Biochemist: The site on this bacterial nucleotidyltransferase mixes a helix rich in arginine and glutamate with greasy strand residues. How does an antibody Fv cover the hydrocarbon while accommodating both signs of charge?

The target: MATSLDRDKEAVLRALRPYLEGTGTRLFLFGSFARGEGRQASDLDLALLSPVPLKDLMPLLREALEEAPVVRRVDLVDLAEAEPAFRERVLREGVLWAEF

The starting Fv: VH: EVKLQESGAELVKPGASVKLSCKASGYDFTYYFMDWVKQRPGQGLEWIGNIFAFFNETNYNEKFKNKATLTVDTSSSTAYMQLSSLTSDDSAVYYCARISIRMSDFPPNEDHFWGQGTSVTVSS VL: DIVMTQSQKFMSTSVGDRVSITCKASQNIDNYLSWYQQKPGKSPKPLIYWISKRFTGVPDRFTGSRSGTDFTLTISNVQSEDLADYFCEQHEQFRLTFGAGTKLELK

Structure prediction before any mutation:
Amino acid sequence: MATSLDRDKEAVLRALRPYLEGTGTRLFLFGSFARGEGRQASDLDLALLSPVPLKDLMPLLREALEEAPVVRRVDLVDLAEAEPAFRERVLREGVLWAEF
Amino acid sequence: EVKLQESGAELVKPGASVKLSCKASGYDFTYYFMDWVKQRPGQGLEWIGNIFAFFNETNYNEKFKNKATLTVDTSSSTAYMQLSSLTSDDSAVYYCARISIRMSDFPPNEDHFWGQGTSVTVSS
Amino acid sequence: DIVMTQSQKFMSTSVGDRVSITCKASQNIDNYLSWYQQKPGKSPKPLIYWISKRFTGVPDRFTGSRSGTDFTLTISNVQSEDLADYFCEQHEQFRLTFGAGTKLELK
């Protein structure tokens, strides 16, 4: 049975794929849902690890997610720009959602 | 399947250097930290540092900053740790590990793998 | 650095007993606490992550709990295969640190 998180995952992937397909980018879930502490009202915390620079693309990706049929507020982080300690935490605890 | 295969046991003299290897297979190791951990006989585990090949990023425990050097060869999916200026205190088992604790709100996703360990004996 | 203290180096037990192994963190580590089991000549085997979550394949007789910065691994109905060293580990900070370990021995 699909959960609302499953439906949000599908919506996120559909929204991001046109921009990220073929780039080798990986999408991770982190935060409360990745730790098994997520609630219905929790934000959806997402991170990207990409071999290509995403700096100019990030505003477009965030806009696409705002327009997607995602129930939860989505937070999107580019790991290449993140602080090393935060990057390490995401990479140790994050759940891989997709490889583009 | 994910596997970390470490190099064989080393018997070395004080003052020498040794380079230990850890070959990763079954996954793209450039997307994960590789941690190195020391364990002296009858003692606990001590974190040496890690390396993230994707960004060529190394992080060291301050105790080991002048002892260990972490590198990778991405073409062979192999991580390396060189230990320099060896003393008897460096006699230990050294592990490489992928310490990744990932959990999903749907199927559990647990990614935790250790190499078999490399014994280093420094003999005067 | 965050110091993880396991004050008991050894604990003696019998098969079927209930034992509790403790670990104290020198500061708040949120829920970033793991437990490992290690047998002689073997690499560490993960048991518990995030204080109380069991890794796949770990029997339900292993449970983890917290009171403030005091963490406890409890083994109910101890089996002979549970005789090993047990370590706590924190990953709240960039630098990982481990407890010195507690060896569980058969009486």
């Amino acid at each position: 049975m699909a959960t609302s998180l499953d439906r949000d995952k599908e919506a996120v992937l559909r929204a991001l794929r046109p921009y990220l397909e073929g780039t080798g980018t990986r999408l991770f879930l982190f935060g409360s849902f990745a730790r098994g502490e997520g609630r219905q009202a929790s934000d959806l915390d997402l991170a990207l690890l990409s071999p290509v620079p995403l700096k100019d693309l990030m505003p477009l990706l965030r806009e696409a997610l705002e327009e997607a049929p995602v129930v939860r507020r989505v937070d999107l982080v580019d790991l290449a720009e993140a602080e090393p300690a935060f990057r390490e935490r995401v990479l140790r605890e994050g759940v891989l959602w997709a490889e583009f | 399947e994910v596997k970390l295969q470490e190099s064989g046991a080393e018997l070395v003299k004080p003052g020498a250097s040794v380079k230990l290897s850890c070959k990763a297979s079954g996954y793209d190791f450039t997307y994960y930290f590789m941690d190195w951990v020391k364990q002296r006989p009858g003692q606990g585990l001590e974190w040496i540092g890690n390396i993230f090949a994707f960004f060529n990023e190394t992080n060291y425990n301050e105790k080991f900053k002048n002892k260990a050097t972490l590198t990778v060869d991405t073409s062979s999916s192999t991580a390396y740790m060189q230990l320099s200026s060896l003393t008897s205190d460096d006699s230990a088992v050294y592990y490489c590990a992928r310490i990744s604790i990932r959990m999903s709100d749907f199927p559990p996703n647990e990614d935790h793998f250790w190499g078999q360990g490399t014994s280093v004996t420094v003999s005067s | 650095d965050i110091v993880m203290t396991q004050s008991q180096k050894f604990m003696s037990t019998s098969v079927g007993d209930r034992v509790s192994i403790t670990c104290k963190a020198s500061q708040n580590i949120d829920n970033y606490l793991s437990w490992y089991q290690q047998k002689p000549g073997k690499s560490p085997k993960p048991l518990i992550y995030w204080i109380s979550k069991r890794f796949t394949g770990v029997p339900d007789r292993f449970t983890g709990s917290r009171s403030g910065t005091d963490f406890t691994l409890t083994i109910s109905n101890v089996q002979s295969e549970d005789l090993a060293d047990y370590f706590c580990e924190q990953h709240e900070q960039f630098r990982l640190t481990f407890g010195a370990g507690t060896k569980l021995e058969l009486k």

Structural biologist: All the structures and outcomes here are predicted, with nothing measured. H: and L: mark the heavy and light chains, numbered sequentially; unprefixed residues are the target's. Each mutant is compared with the reference, the best design so far.

Biochemist: What does H:Y31W do in CDR-H1?

Structural biologist: It scores below the reference. The tyrosine lies against R26 and L49 and hydrogen-bonds to the G24 backbone, whereas the mutant cannot be placed reliably. The indole may be too bulky.

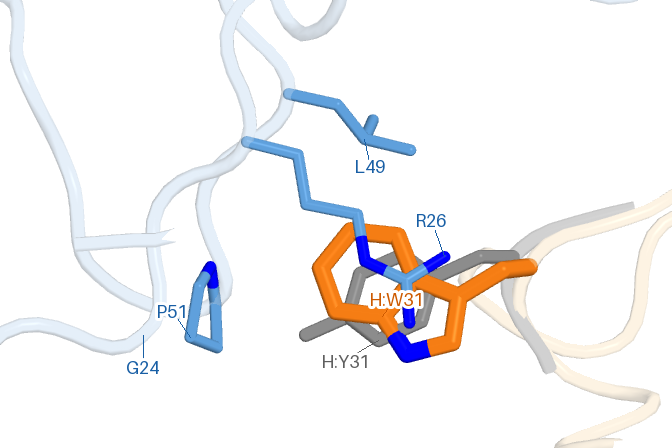
H:Y31W near G24, R26 and L49, with the old side chain gray, the new one orange and target residues blue. Only one of the repeated predictions is pictured each time, with dashes for its possible hydrogen bonds; the description keeps to bonds found in a majority of the models.

Biochemist: And H:F33L, in the same loop?

Structural biologist: The modelled interface improves, making this the reference. Leucine keeps the ring's contacts with E88 and L91 and adds R92, so a smaller, branched group probably fits this helix more closely. H:F52 also reaches R87, while H:R102 lets go of G94.

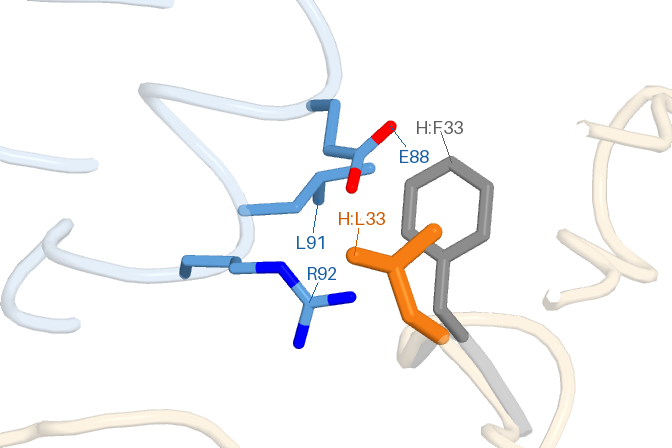
H:F33L beside E88, L91 and R92.

Biochemist: What about L:H91Q in CDR-L3?

Structural biologist: The score is essentially unchanged, so histidine stays. Its backbone hydrogen bond to R89 disappears and glutamine only grazes R92, suggesting that bond contributes little.

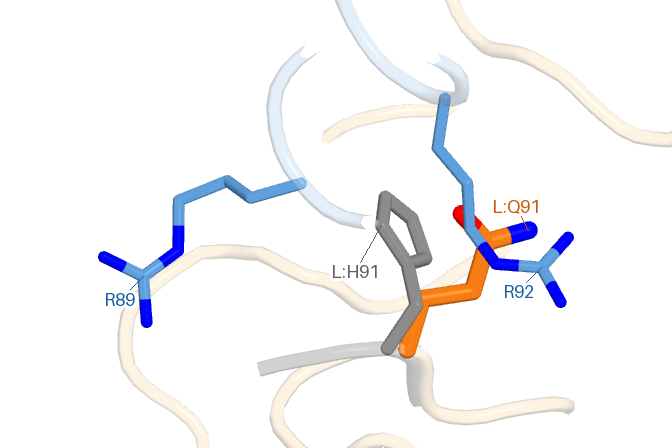
L:H91Q near R89 and R92.

Biochemist: Suppose we take the isomer, H:L33I?

Structural biologist: The calculation has no real preference, and leucine remains. Isoleucine covers the same E88, L91 and R92, so either branching pattern seems to fit.

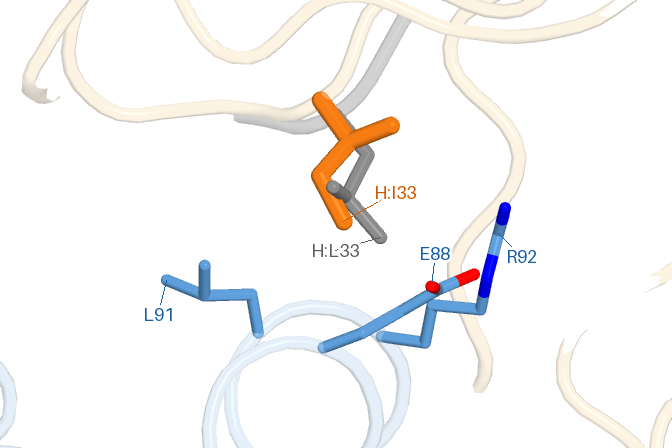
H:L33I with E88, L91 and R92.

Biochemist: How does L:W50F fare in CDR-L2?

Structural biologist: It scores level with the reference and is not adopted. Tryptophan touches A34 and R35, phenylalanine only R35. A single ring against that arginine appears sufficient.

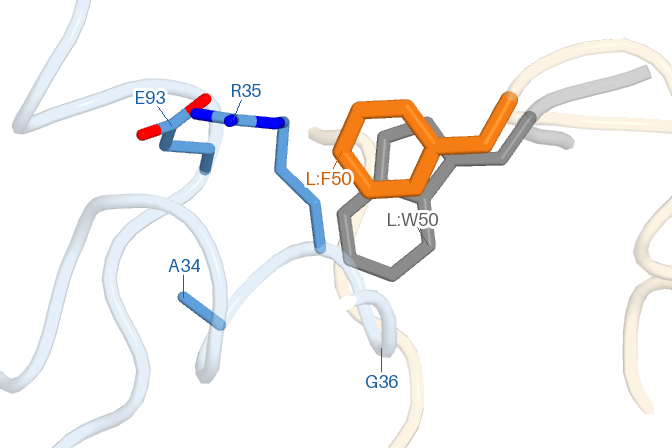
L:W50F near A34 and R35.

Biochemist: What if H:F55W, H:E57M, H:I99T and H:D105Y come together?

Structural biologist: Predicted affinity is far lower, and no dependable pose emerges. In the reference, H:F55 rests on L49, A80 and R87, the H:I99 backbone bonds to R92, and H:E57 and H:D105 form salt bridges with R87 and K9. Removing those acids or crowding the ring's site could hurt, but the causes are inseparable.

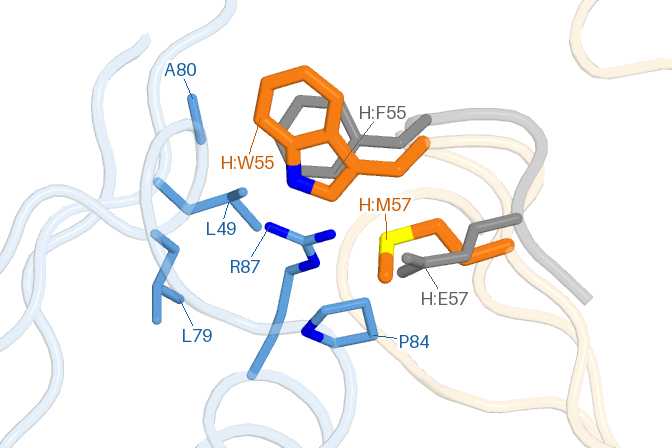
H:F55W and H:E57M near L49, A80 and R87, with the mutant laid onto the reference pose.

Biochemist: And H:Y31F, H:F55L, H:I101L and L:L96R combined?

Structural biologist: They are strongly disfavored by the calculation, again without a trustworthy pose. H:Y31 loses its hydroxyl, H:F55 its ring, and H:I101, whose backbone pairs with that of R92, changes shape. L:L96 also lies against R92, so arginine there might be repelled, though no single mutation can be blamed.

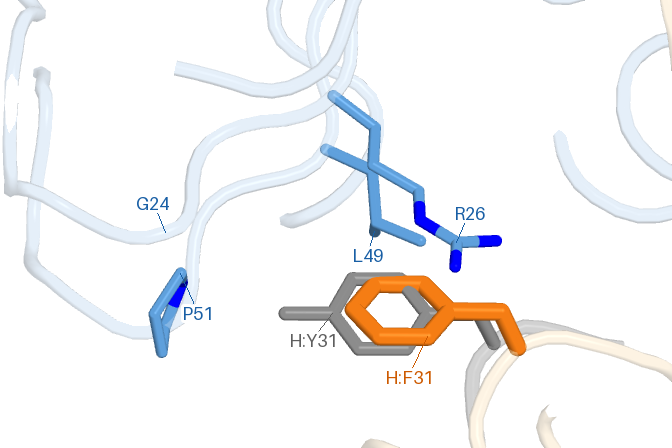
H:Y31F near G24, R26 and L49.

Biochemist: What does an acid do, as in H:Y31D?

Structural biologist: The result is a tie, so tyrosine stays. Aspartate exchanges the packing and the G24 hydrogen bond for a salt bridge with R26. Apparently that arginine can be met with either charge or nonpolar surface.

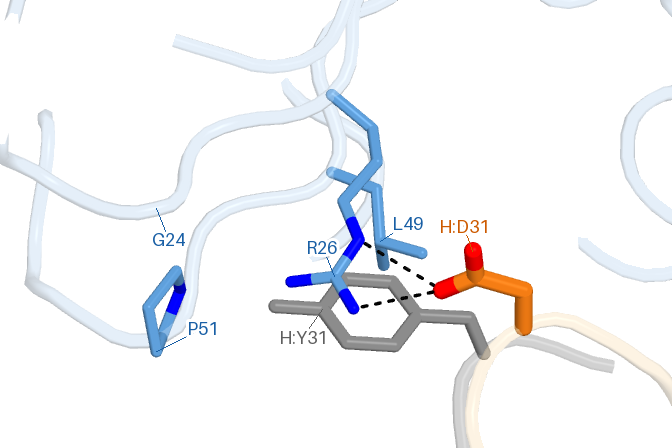
H:Y31D near G24, R26 and L49.

Biochemist: How about H:D35N in CDR-H1?

Structural biologist: The modelled interface deteriorates sharply. Aspartate forms a salt bridge with R92, and with asparagine the Fv finds no convincing placement. The two are nearly identical in size, which points to the negative charge as the requirement.

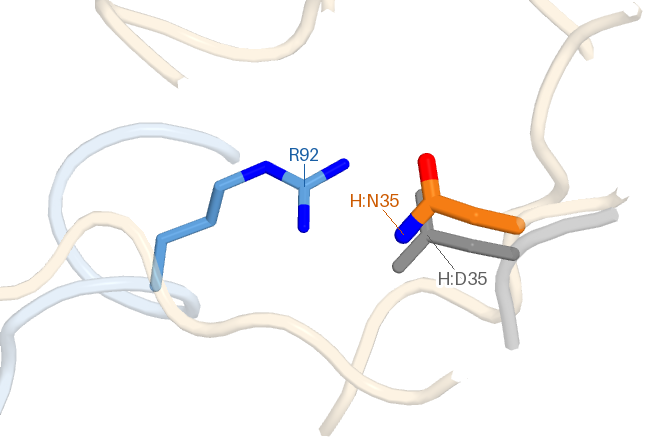
H:D35N beside R92, with the mutant laid onto the reference pose.

Biochemist: What happens with H:S104V in CDR-H3?

Structural biologist: Predicted affinity holds steady, and serine is retained. It merely brushes V95 and L96, while valine settles against V95, but the extra hydrophobic contact brings no evident gain.

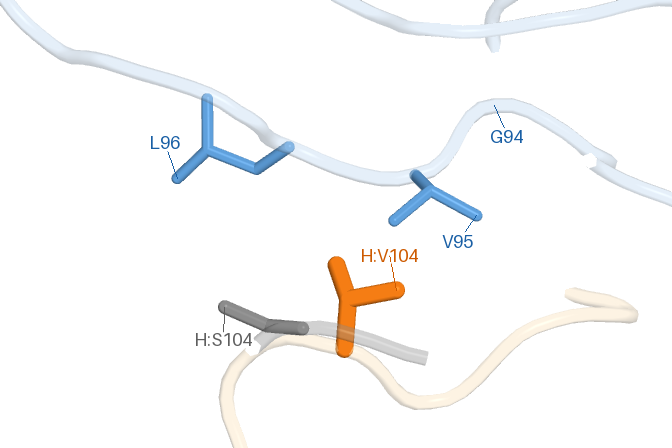
H:S104V near V95 and L96.

Biochemist: And L:Y32R in CDR-L1?

Structural biologist: This mutant is superior by the score and becomes the reference. Tyrosine leans on R35 and R89; arginine keeps the R89 contact and forms a salt bridge with E93. L:H91 also gains packing against R92 and E93 and a hydrogen bond to E93. Satisfying that glutamate plausibly outweighs repulsion from R35 and R89.

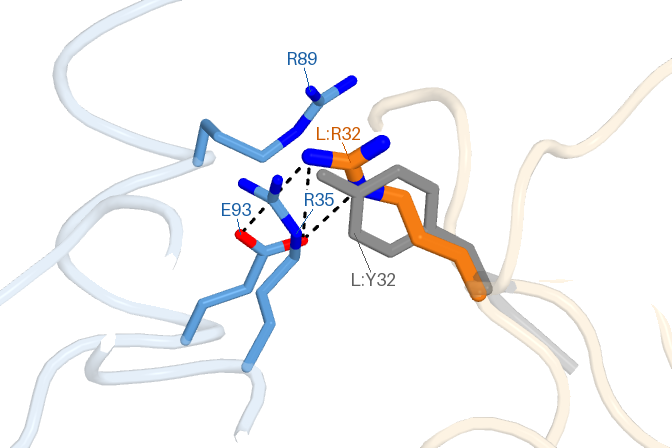
L:Y32R among R35, R89 and E93.

Biochemist: What comes of H:R102G, in CDR-H3?

Structural biologist: It scores above the reference and replaces it. Arginine rests on V95, whereas glycine only skims the stretch from R92 to V95, and L:D30 gains a salt bridge with R35. Those contacts explain little; perhaps glycine lets the loop sit more comfortably.

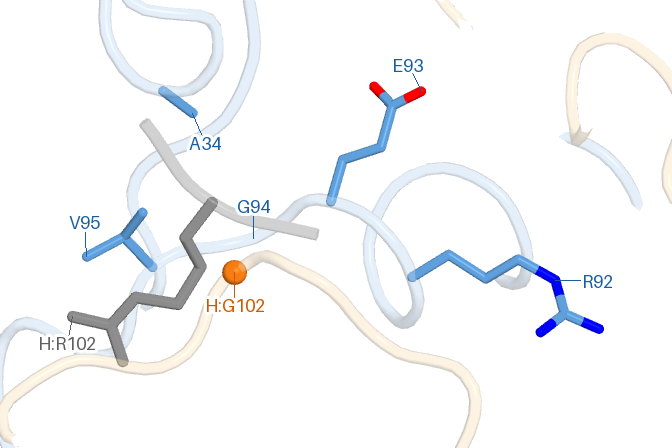
H:R102G alongside R92, E93, G94 and V95.

Biochemist: How about H:Y31I, H:P107G, L:N31K and L:F94D together?

Structural biologist: The calculation favors them, and all four carry forward. H:I31 gives up the G24 hydrogen bond but adds F28 and L96 to R26 and L49, a hydrophobic strand surface that should suit isoleucine. L:K31 turns a hydrogen bond with E37 into a salt bridge. H:D28 pairs with R26, while the L:D30 bridge disappears. Position H:107 has no stable target contact either way, and L:D94 replaces packing against E88 with a nearby like charge. The credit belongs to the set, which may include a liability.

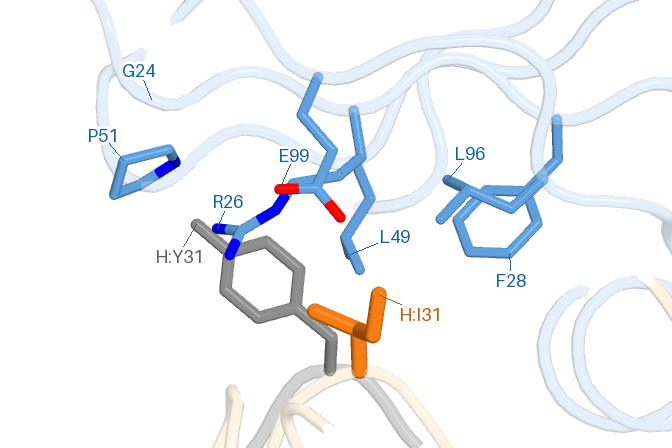
H:Y31I near R26, F28, L49 and L96.

Biochemist: What does H:L33H do?

Structural biologist: It is markedly inferior by the score. Histidine still meets E88 and L91 but misses R92, as phenylalanine did. A flat, polar ring seems poorly suited to the hydrocarbon portions of these side chains.

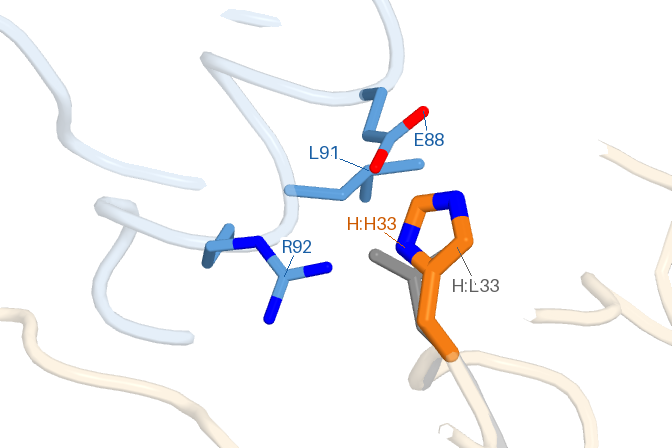
H:L33H beside E88, L91 and R92.

Biochemist: And H:Y32M, H:D35S, H:I99L and H:I101L as a group?

Structural biologist: Predicted affinity is much lower, and the Fv shifts. H:M32 reaches R92, but H:S35 makes no salt bridge, and H:L99 and H:L101 lose their backbone bonds to R92, the latter bonding to E88 instead. H:I31 leaves R26, L49 and L96. Losing the aspartate is a likely contributor, given H:D35N, although it is not isolated here.

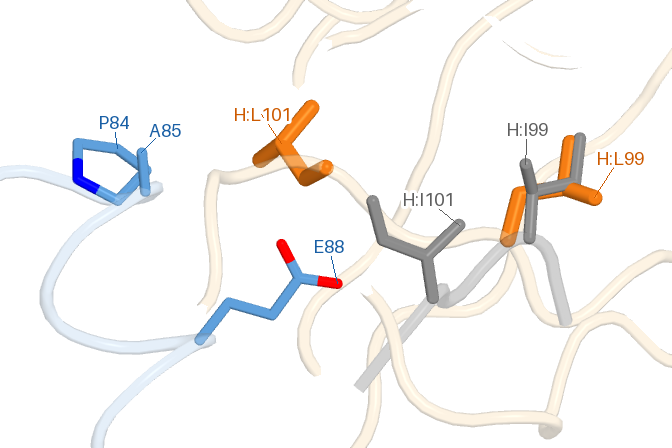
H:I101L and H:I99L near P84, A85 and E88, with the old binder laid onto the new pose.

Biochemist: What about reversing a CDR-L3 charge with L:E92R?

Structural biologist: The score barely moves, and glutamate stays. Its salt bridge and backbone hydrogen bond to R89 give way to neighboring positive charges, while H:M103 picks up R35. This ion pair appears much less important than the one at R92.

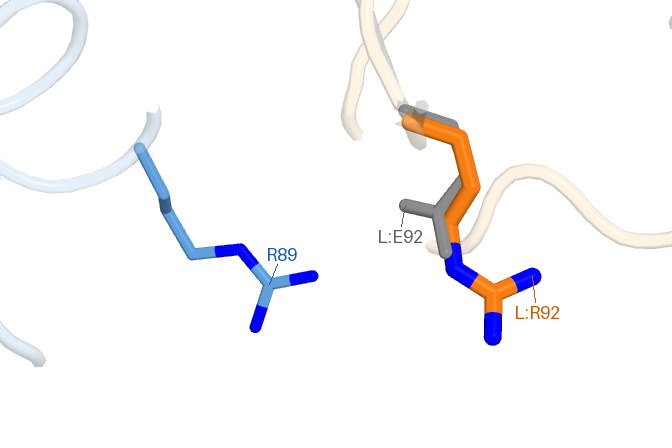
L:E92R beside R89.

Biochemist: And H:L33Q?

Structural biologist: It scores far below the reference. Glutamine touches E88 and L91 but loses R92, and the L:E92 backbone bond to R89 goes too. Flexibility evidently cannot make up for an amide in a spot that seems to prefer hydrocarbon.

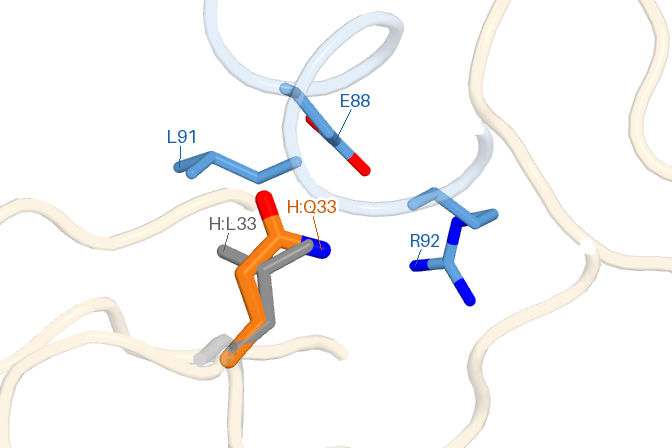
H:L33Q with E88, L91 and R92.

Biochemist: Which design comes out best overall?

Structural biologist: The one carrying H:Y31I, H:F33L, H:R102G, H:P107G, L:N31K, L:Y32R and L:F94D. It scores far above the start, with a confidently predicted interface.

Its sequence: VH: EVKLQESGAELVKPGASVKLSCKASGYDFTIYLMDWVKQRPGQGLEWIGNIFAFFNETNYNEKFKNKATLTVDTSSSTAYMQLSSLTSDDSAVYYCARISIGMSDFGPNEDHFWGQGTSVTVSS VL: DIVMTQSQKFMSTSVGDRVSITCKASQNIDKRLSWYQQKPGKSPKPLIYWISKRFTGVPDRFTGSRSGTDFTLTISNVQSEDLADYFCEQHEQDRLTFGAGTKLELK

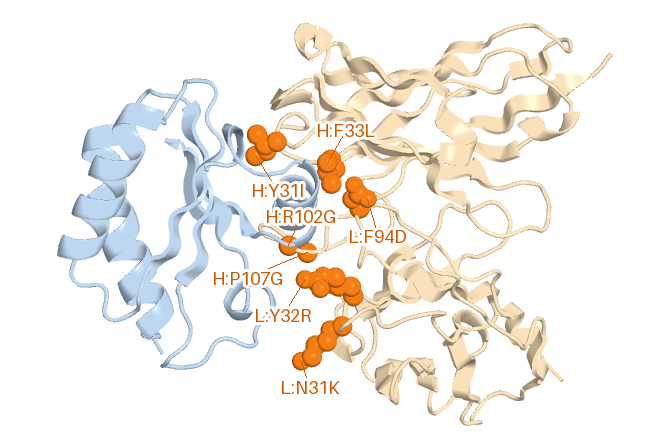
The whole final complex, with the target pale blue, the binder pale orange and side chains that differ from the start as orange spheres.

Biochemist: So what does this target want from a binder?

Structural biologist: The predictions favor building around R92, with aspartate at H:35, leucine or isoleucine at H:33, and CDR-H3 backbone hydrogen bonds alongside glycine at H:102. They favor arginine at L:32 facing E93. Lysine at L:31 facing E37 and isoleucine at H:31 on the strands are supported only as part of a group. H:F52, H:F54 and H:F55 cover L49 and H:E57 pairs with R87, though none is tested alone. The mutations tried at L:50, L:91, L:92 and H:104 make little difference. The calculations argue against tryptophan at H:31 and, especially, against polar side chains at H:33 or losing the charge at H:35.